# A nanobody against a bacterial iron-sulfur protein

Our target was a bacterial 4Fe-4S ferredoxin iron-sulfur binding domain protein, or possibly one domain of it. The site we will look at was a patch of short helical stretches and loops, where nonpolar side chains lay among a few charged ones.

The target sequence: MNKKYAMAYIVDRCVDCKACMVACKAEWEVPADHFRTHIDTGISPDRSVNMRMHFLPNQCNHCDDAPCVTVCPTKASHKREDGVVYVTRSRCVGCKYCIVSCPYDARFFNHDLGVAEKCTFCLPRITEGLEPACVTTCPGNVRVFGDLNDQDSEISLLLKDAAEKHYKVWKLREDIGTRPNIYYIQK

The starting nanobody: QVQLQESGGGSVQPGGSLTLSCAASGYTSGTYMMGWFRQAPGKENEGVAAILVSPERTTYADSVKGRFTISRDNAKDTVYLRMNSLKPEDTAIYYCASLVRTPRPPKPEWYWGQGTQVTVSS

Computed backbone of the complex, before any changes:
Amino acid sequence: MNKKYAMAYIVDRCVDCKACMVACKAEWEVPADHFRTHIDTGISPDRSVNMRMHFLPNQCNHCDDAPCVTVCPTKASHKREDGVVYVTRSRCVGCKYCIVSCPYDARFFNHDLGVAEKCTFCLPRITEGLEPACVTTCPGNVRVFGDLNDQDSEISLLLKDAAEKHYKVWKLREDIGTRPNIYYIQK
Amino acid sequence: QVQLQESGGGSVQPGGSLTLSCAASGYTSGTYMMGWFRQAPGKENEGVAAILVSPERTTYADSVKGRFTISRDNAKDTVYLRMNSLKPEDTAIYYCASLVRTPRPPKPEWYWGQGTQVTVSS
């Protein structure tokens, strides 16, 4: 069975320390004015009597029906069998179509390289059995990465536990049909 | 099947303006995105500008940003490229392109026009 990589954020644990952003930029030499992952402020879906601002990590959602893959004229942007949405730089012609089509604004143009750039789930690291840099560095253990097709993986167990305990679990913009693979969890 | 017909090319002096148009016909209801590419002599194709149909969003190559404007007339299935402050380096064959999901087979495909020459020289 092919792997299906995903990420979950336990948003209550995030304190906006930005270690994840720094680690990602250092690992991949991300240009100074851009980020593959970042922390936004926002309001969780449960805004009843205990409404509060949360720090919400964000990254490419590695969508199952990715608009960025659909619009790519060269197939430089493609979805791998393990679920990673990836850009093959040698095929990228710099048209920026993927950037304009992404409803999450998860891509940017790397002007030094002349190509589109995004989070890759740290593909070179995960193929060597390591965790993404943003996961490893997070002092609050906000980010949980793994294979959803492995029922014993930490992410699968986390999502099962969240469902059993009736925690709030959501994905960004599910209504538009991209089928995102980043889960937000609020206890 | 989609057919694209470009018009509006020609010669202009540096600093001048031109507007290219591209009319789409055939199966247009599946259109995702329309845009312009260009190829200068001895150079590879360059994406110039594009417009995403829904939601409407635009993008531009760095070399043309601020000088070129892409727009679309939804009622006429026509995309326009207004080119201002033209420079000799804008000289190229300009191609209209449309990304369409056809119904049989249901897959996205790029369709291309024949190209229109734009020449900027004194």

Numbering runs sequentially along each chain rather than by an antibody scheme. On the target, the helices contributed P67, T70, V71, Y97, I99, V100, S101 and I176, and the loops contributed D65, P73, T74, C95, K96, C102, P103, D105, G177 and T178.

Every structure and outcome you will meet was predicted by computation, and none was checked in an experiment. Each candidate made one replacement in the reference, meaning the best design up to that point.

## 1. G35K

For binding to the target, G35K was predicted to be strongly detrimental. This CDR1 glycine had only grazed the target's Y97, and with lysine there was no reliable model of the complex. A long, charged side chain was probably hard to accommodate beside that ring.

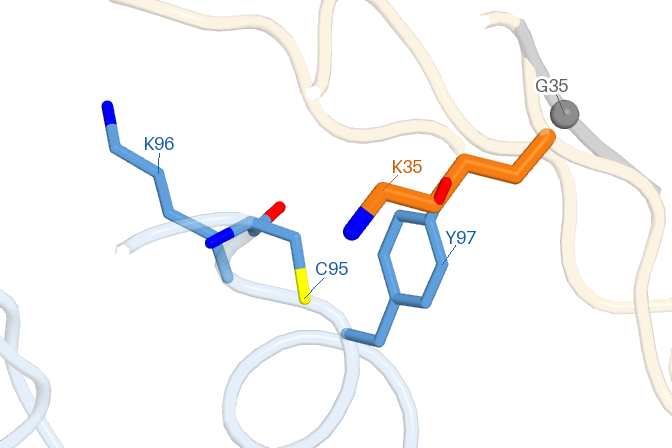
G35K laid onto the earlier pose near the target's C95, K96 and Y97, with the old side chain gray, the new one orange and target residues blue. Only one of the repeated predictions is pictured each time, with dashes for its possible hydrogen bonds; the description keeps to bonds found in a majority of the models.

## 2. R57I

R57I was likely, relative to the reference, to be very harmful to predicted binding. Look at what this CDR2 arginine did on the target: it hydrogen-bonded to the backbone of V100 and C102, lay against V100, and formed a salt bridge with D105. Isoleucine offers neither the charge nor the hydrogen-bond donors, which may be why no convincing pose emerged.

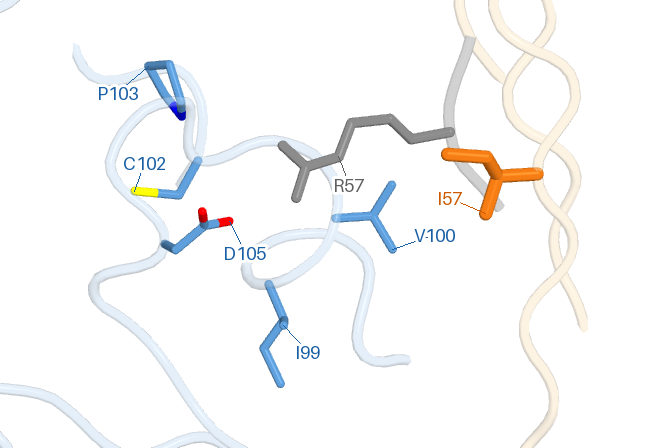
R57I with the target's I99, V100, C102, P103 and D105.

## 3. T59S

Carrying T59S, the binder was badly impaired in modelled binding. The CDR2 threonine had rested against the target's K96 and V100, whereas the serine version could not be placed with confidence. Serine keeps the hydroxyl and drops a methyl group, so that small piece of nonpolar packing may have mattered.

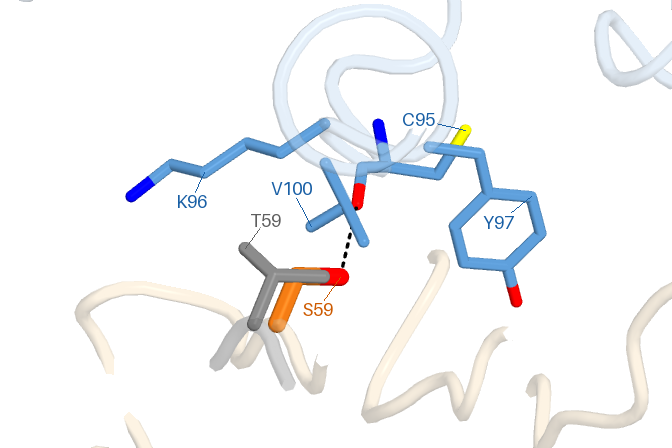
T59S with the target's C95, K96, Y97 and V100.

## 4. R57H

With R57H, the predicted association with the target seemed to deteriorate sharply, and the pose became uncertain. Histidine can donate hydrogen bonds, but it is shorter than arginine and mostly uncharged at neutral pH. It presumably could not both reach the target's V100 and C102 backbone and pair with D105.

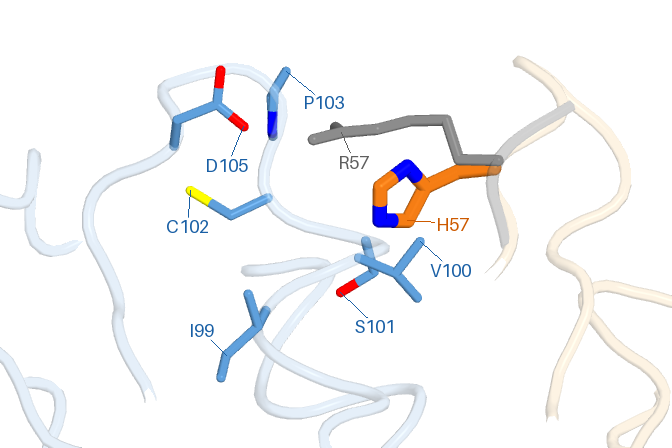
R57H laid onto the earlier pose, with the target's I99 through P103 and D105.

## 5. G35P

Following G35P, computed binding was essentially unaltered. Proline sat against the target's Y97, which glycine had hardly reached, but the binder's W110 lost its own contact with that tyrosine. The two changes may have cancelled. A compact, uncharged residue thus appeared tolerable where lysine had not been, and we still had the starting design as the reference.

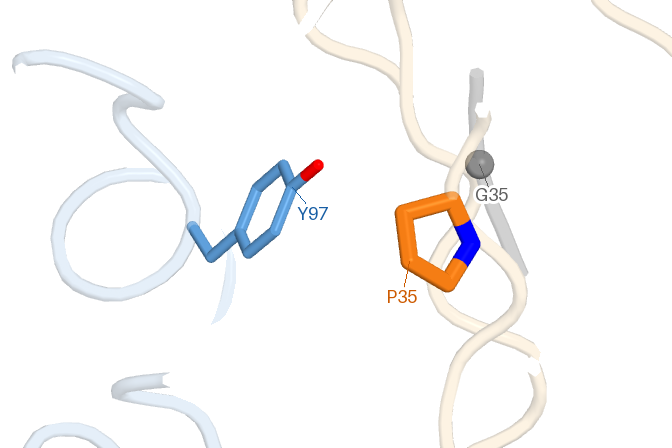
G35P beside the target's Y97.

## 6. L52I

For binding, L52I was predicted to be highly detrimental. The CDR2 leucine had leaned on the target's S101, and isoleucine left no dependable pose. The two residues are equally large and similarly nonpolar, so shape was the likely issue: isoleucine branches closer to the backbone. The leucine's contact alone did not explain so large a drop.

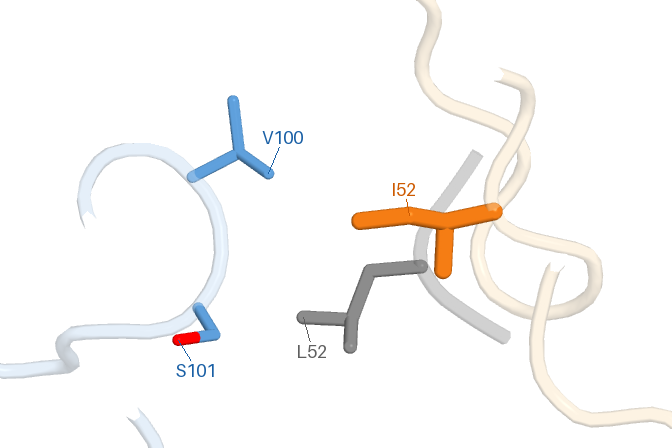
L52I with the target's V100 and S101.

## 7. P108F

Relative to the reference, P108F was expected to benefit binding. In CDR3, proline had touched only the target's T70. Phenylalanine spread across D65, P67, T70 and T178, and its backbone hydrogen-bonded to D65.

Notice that the effects reached further. The binder's Y32 gained packing with the target's P67 and S101, plus a hydrogen bond to the S101 backbone. Meanwhile, hydrogen bonds from the binder's Y60 backbone to the target's K96, and from its D62 to the target's H111, disappeared. The broader packing plausibly outweighed those losses, and this candidate became the reference.

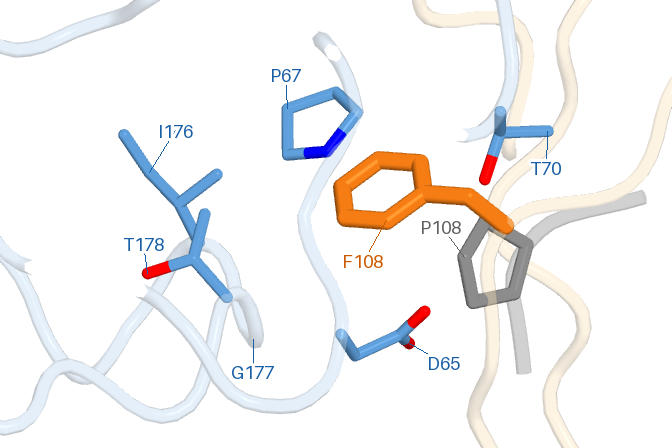
P108F, with the old binder laid onto the new pose, among the target's D65, P67, T70, I176, G177 and T178.

## 8. P55G

Carrying P55G, the binder was about unchanged in predicted binding. Neither residue at this CDR2 position kept up any contact with the target. The binder's nearby R57 did pick up a hydrogen bond to the target's I99 backbone, perhaps because glycine loosened the loop. That brought no clear advantage, and proline stayed.

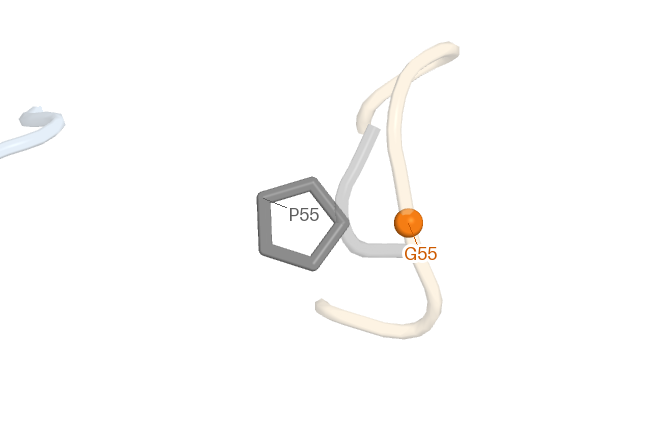
P55G, with no target residue close enough to be drawn.

## 9. R101S

With R101S, the modelled association seemed to weaken. The binder's R101, in CDR3, had hydrogen-bonded to the backbone of the target's I176 and lain along G177. Serine kept the hydrogen bond but gave up the G177 contact. This suggested that arginine's length was useful for covering the target loop, and it was retained.

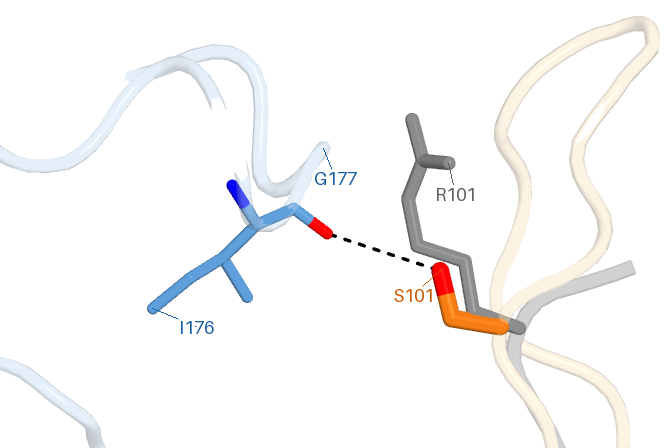
R101S with the target's I176 and G177.

## 10. K107R

Following K107R, predicted binding was much the same. Lysine and arginine alike only brushed the target's D65 from this CDR3 position. You might expect a salt bridge from either, but none appeared, so exchanging one positive side chain for another probably changed little. The reference kept its lysine.

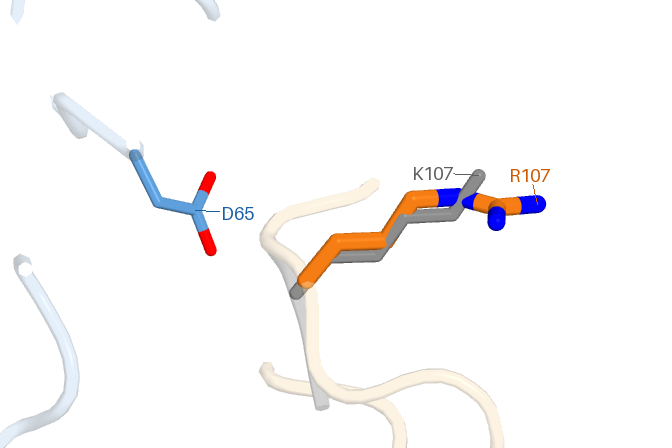
K107R near the target's D65.

## 11. T58W

For binding to the target, T58W was computed to be beneficial. Yet tryptophan, like the threonine before it, made only glancing contact with the target's V100, so the contacts did not account for the gain. An indirect effect on CDR2, between the binder's R57 and T59, was possible but unproven. The new reference carried both P108F and T58W.

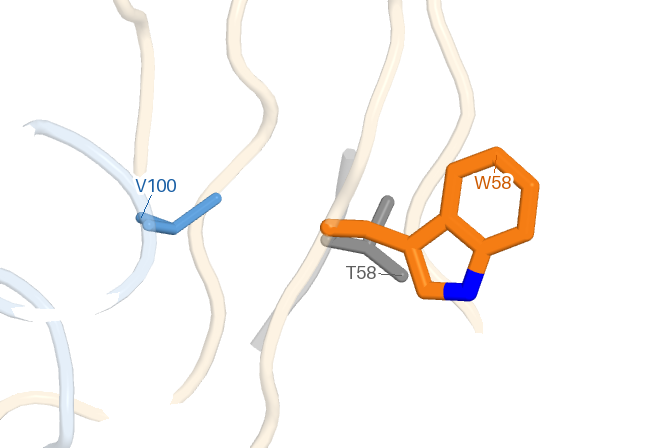
T58W near the target's V100.

## 12. F108Y

F108Y was likely to be severely detrimental to modelled binding, compared with the reference. Phenylalanine had fitted against the target's D65, P67, T70 and T178, and adding a hydroxyl left no trustworthy pose. Since both proline and phenylalanine had been accommodated, the spot may have accepted nonpolar rings while lacking room, or a partner, for a polar tip.

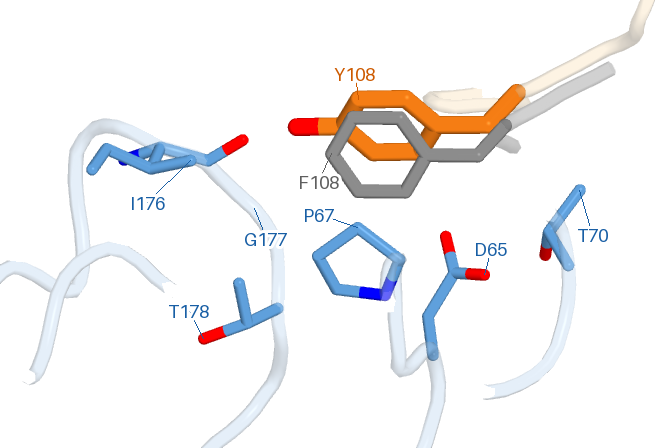
F108Y laid onto the earlier pose, with the target's D65, P67, T70, I176, G177 and T178.

## 13. Y32E

Carrying Y32E, the binder was greatly impaired in predicted binding. This CDR1 tyrosine had nestled against the target's P67, S101 and I176 while hydrogen-bonding to the S101 backbone. With glutamate, the complex could not be modelled reliably. The likely cost was losing the ring and bringing a negative charge into largely nonpolar surroundings.

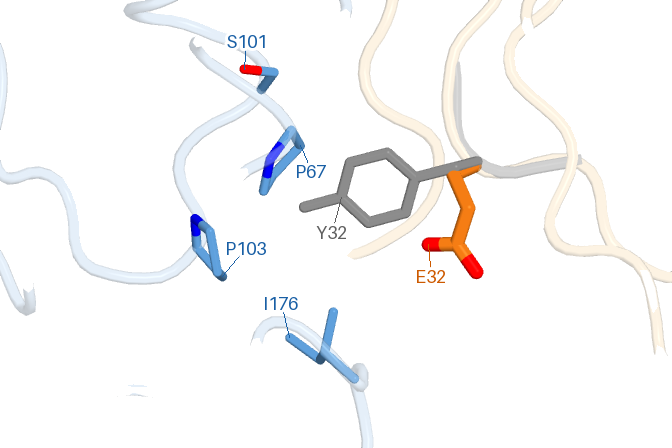
Y32E laid onto the earlier pose, with the target's P67, S101, P103 and I176.

## 14. M33L

With M33L, the computed association seemed to improve. The CDR1 methionine had reached the target's V71, Y97 and S101, while leucine touched only S101. So the gain came with less contact, and the contacts alone could not explain it. Perhaps the shorter, less flexible side chain let its neighbors settle more comfortably. M33L joined the reference.

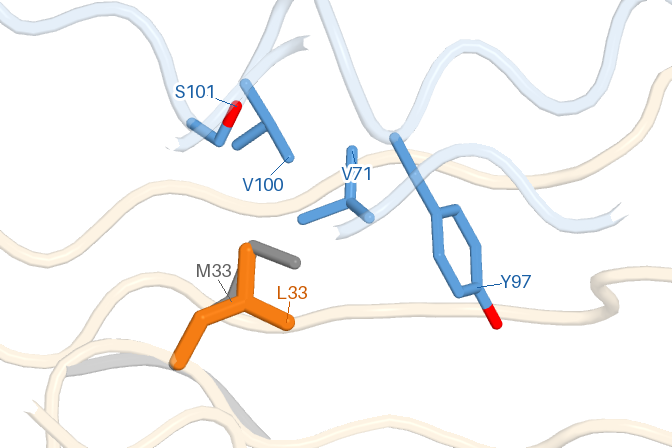
M33L with the target's V71, Y97, V100 and S101.

## 15. R57F

Following R57F, predicted binding was greatly reduced, and no credible pose remained. A phenyl ring could in principle cover the target's V100, but it cannot donate hydrogen bonds to the V100 and C102 backbone or pair with D105. Together with isoleucine and histidine, it pointed to a need for arginine's combination of reach, donors and charge.

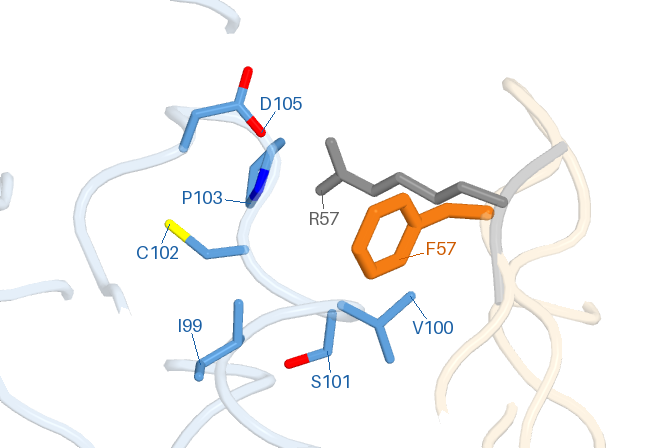
R57F laid onto the earlier pose, with the target's I99 through P103 and D105.

## 16. T59R

For binding, T59R was predicted to be markedly detrimental. In this reference, threonine fitted against the target's K96, Y97 and V100, and arginine kept only V100. Its positive charge may also have been unwelcome near K96. With both the smaller serine and the larger arginine faring poorly, the position appeared to call for threonine's compact, branched shape.

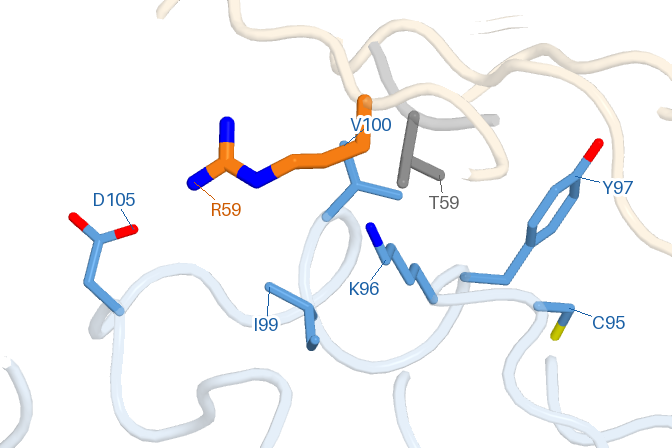
T59R with the target's C95, K96, Y97, I99, V100 and D105.

## What the predictions favored

The best design overall was candidate 14, carrying M33L, T58W and P108F. Its interface was modelled with confidence, and it was predicted to bind far better than the starting nanobody.

Its sequence: QVQLQESGGGSVQPGGSLTLSCAASGYTSGTYLMGWFRQAPGKENEGVAAILVSPERWTYADSVKGRFTISRDNAKDTVYLRMNSLKPEDTAIYYCASLVRTPRPPKFEWYWGQGTQVTVSS

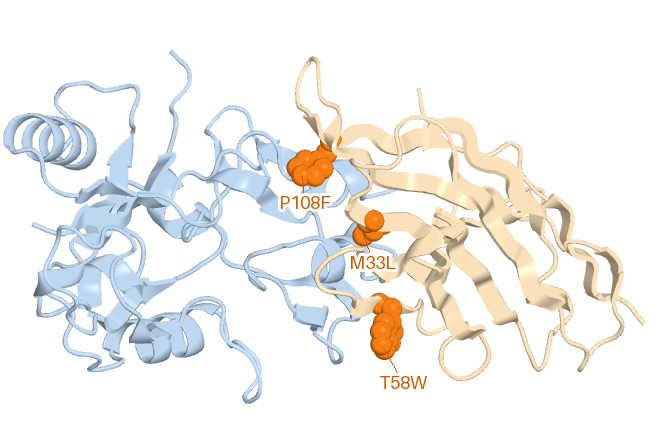
The final complex, with the target pale blue, the binder pale orange and the side chains that differ from the start shown as orange spheres.

So what did this target want? In CDR2, the predictions favored arginine at 57, joining the target's V100 and C102 backbone to D105, along with leucine at 52 against S101 and threonine at 59 against K96, Y97 and V100. Tryptophan was preferred at 58, for reasons that stayed unclear.

In CDR1, they favored tyrosine at 32, spanning the target's P67, S101 and I176, and leucine over methionine at 33. In CDR3, they favored phenylalanine at 108, over D65, P67, T70 and T178, and a long arginine at 101, along I176 and G177.

Other contacts were present but never probed by replacement. The binder's F37, A50 and W110 surrounded the target's Y97, which also hydrogen-bonded to the framework backbone. The binder's L99 touched the target's T70, and its D62 paired with the target's K96, although its K65 placed a like charge nearby.

The predictions allowed some latitude at binder positions 55 and 107, and for proline at 35. They argued against the charges tried at 32, 35 and 59, against giving up arginine at 57 or 101, and against assuming that a similar residue would do: an added hydroxyl at 108, a missing methyl at 59 and a shifted branch at 52 each cost a great deal of predicted binding.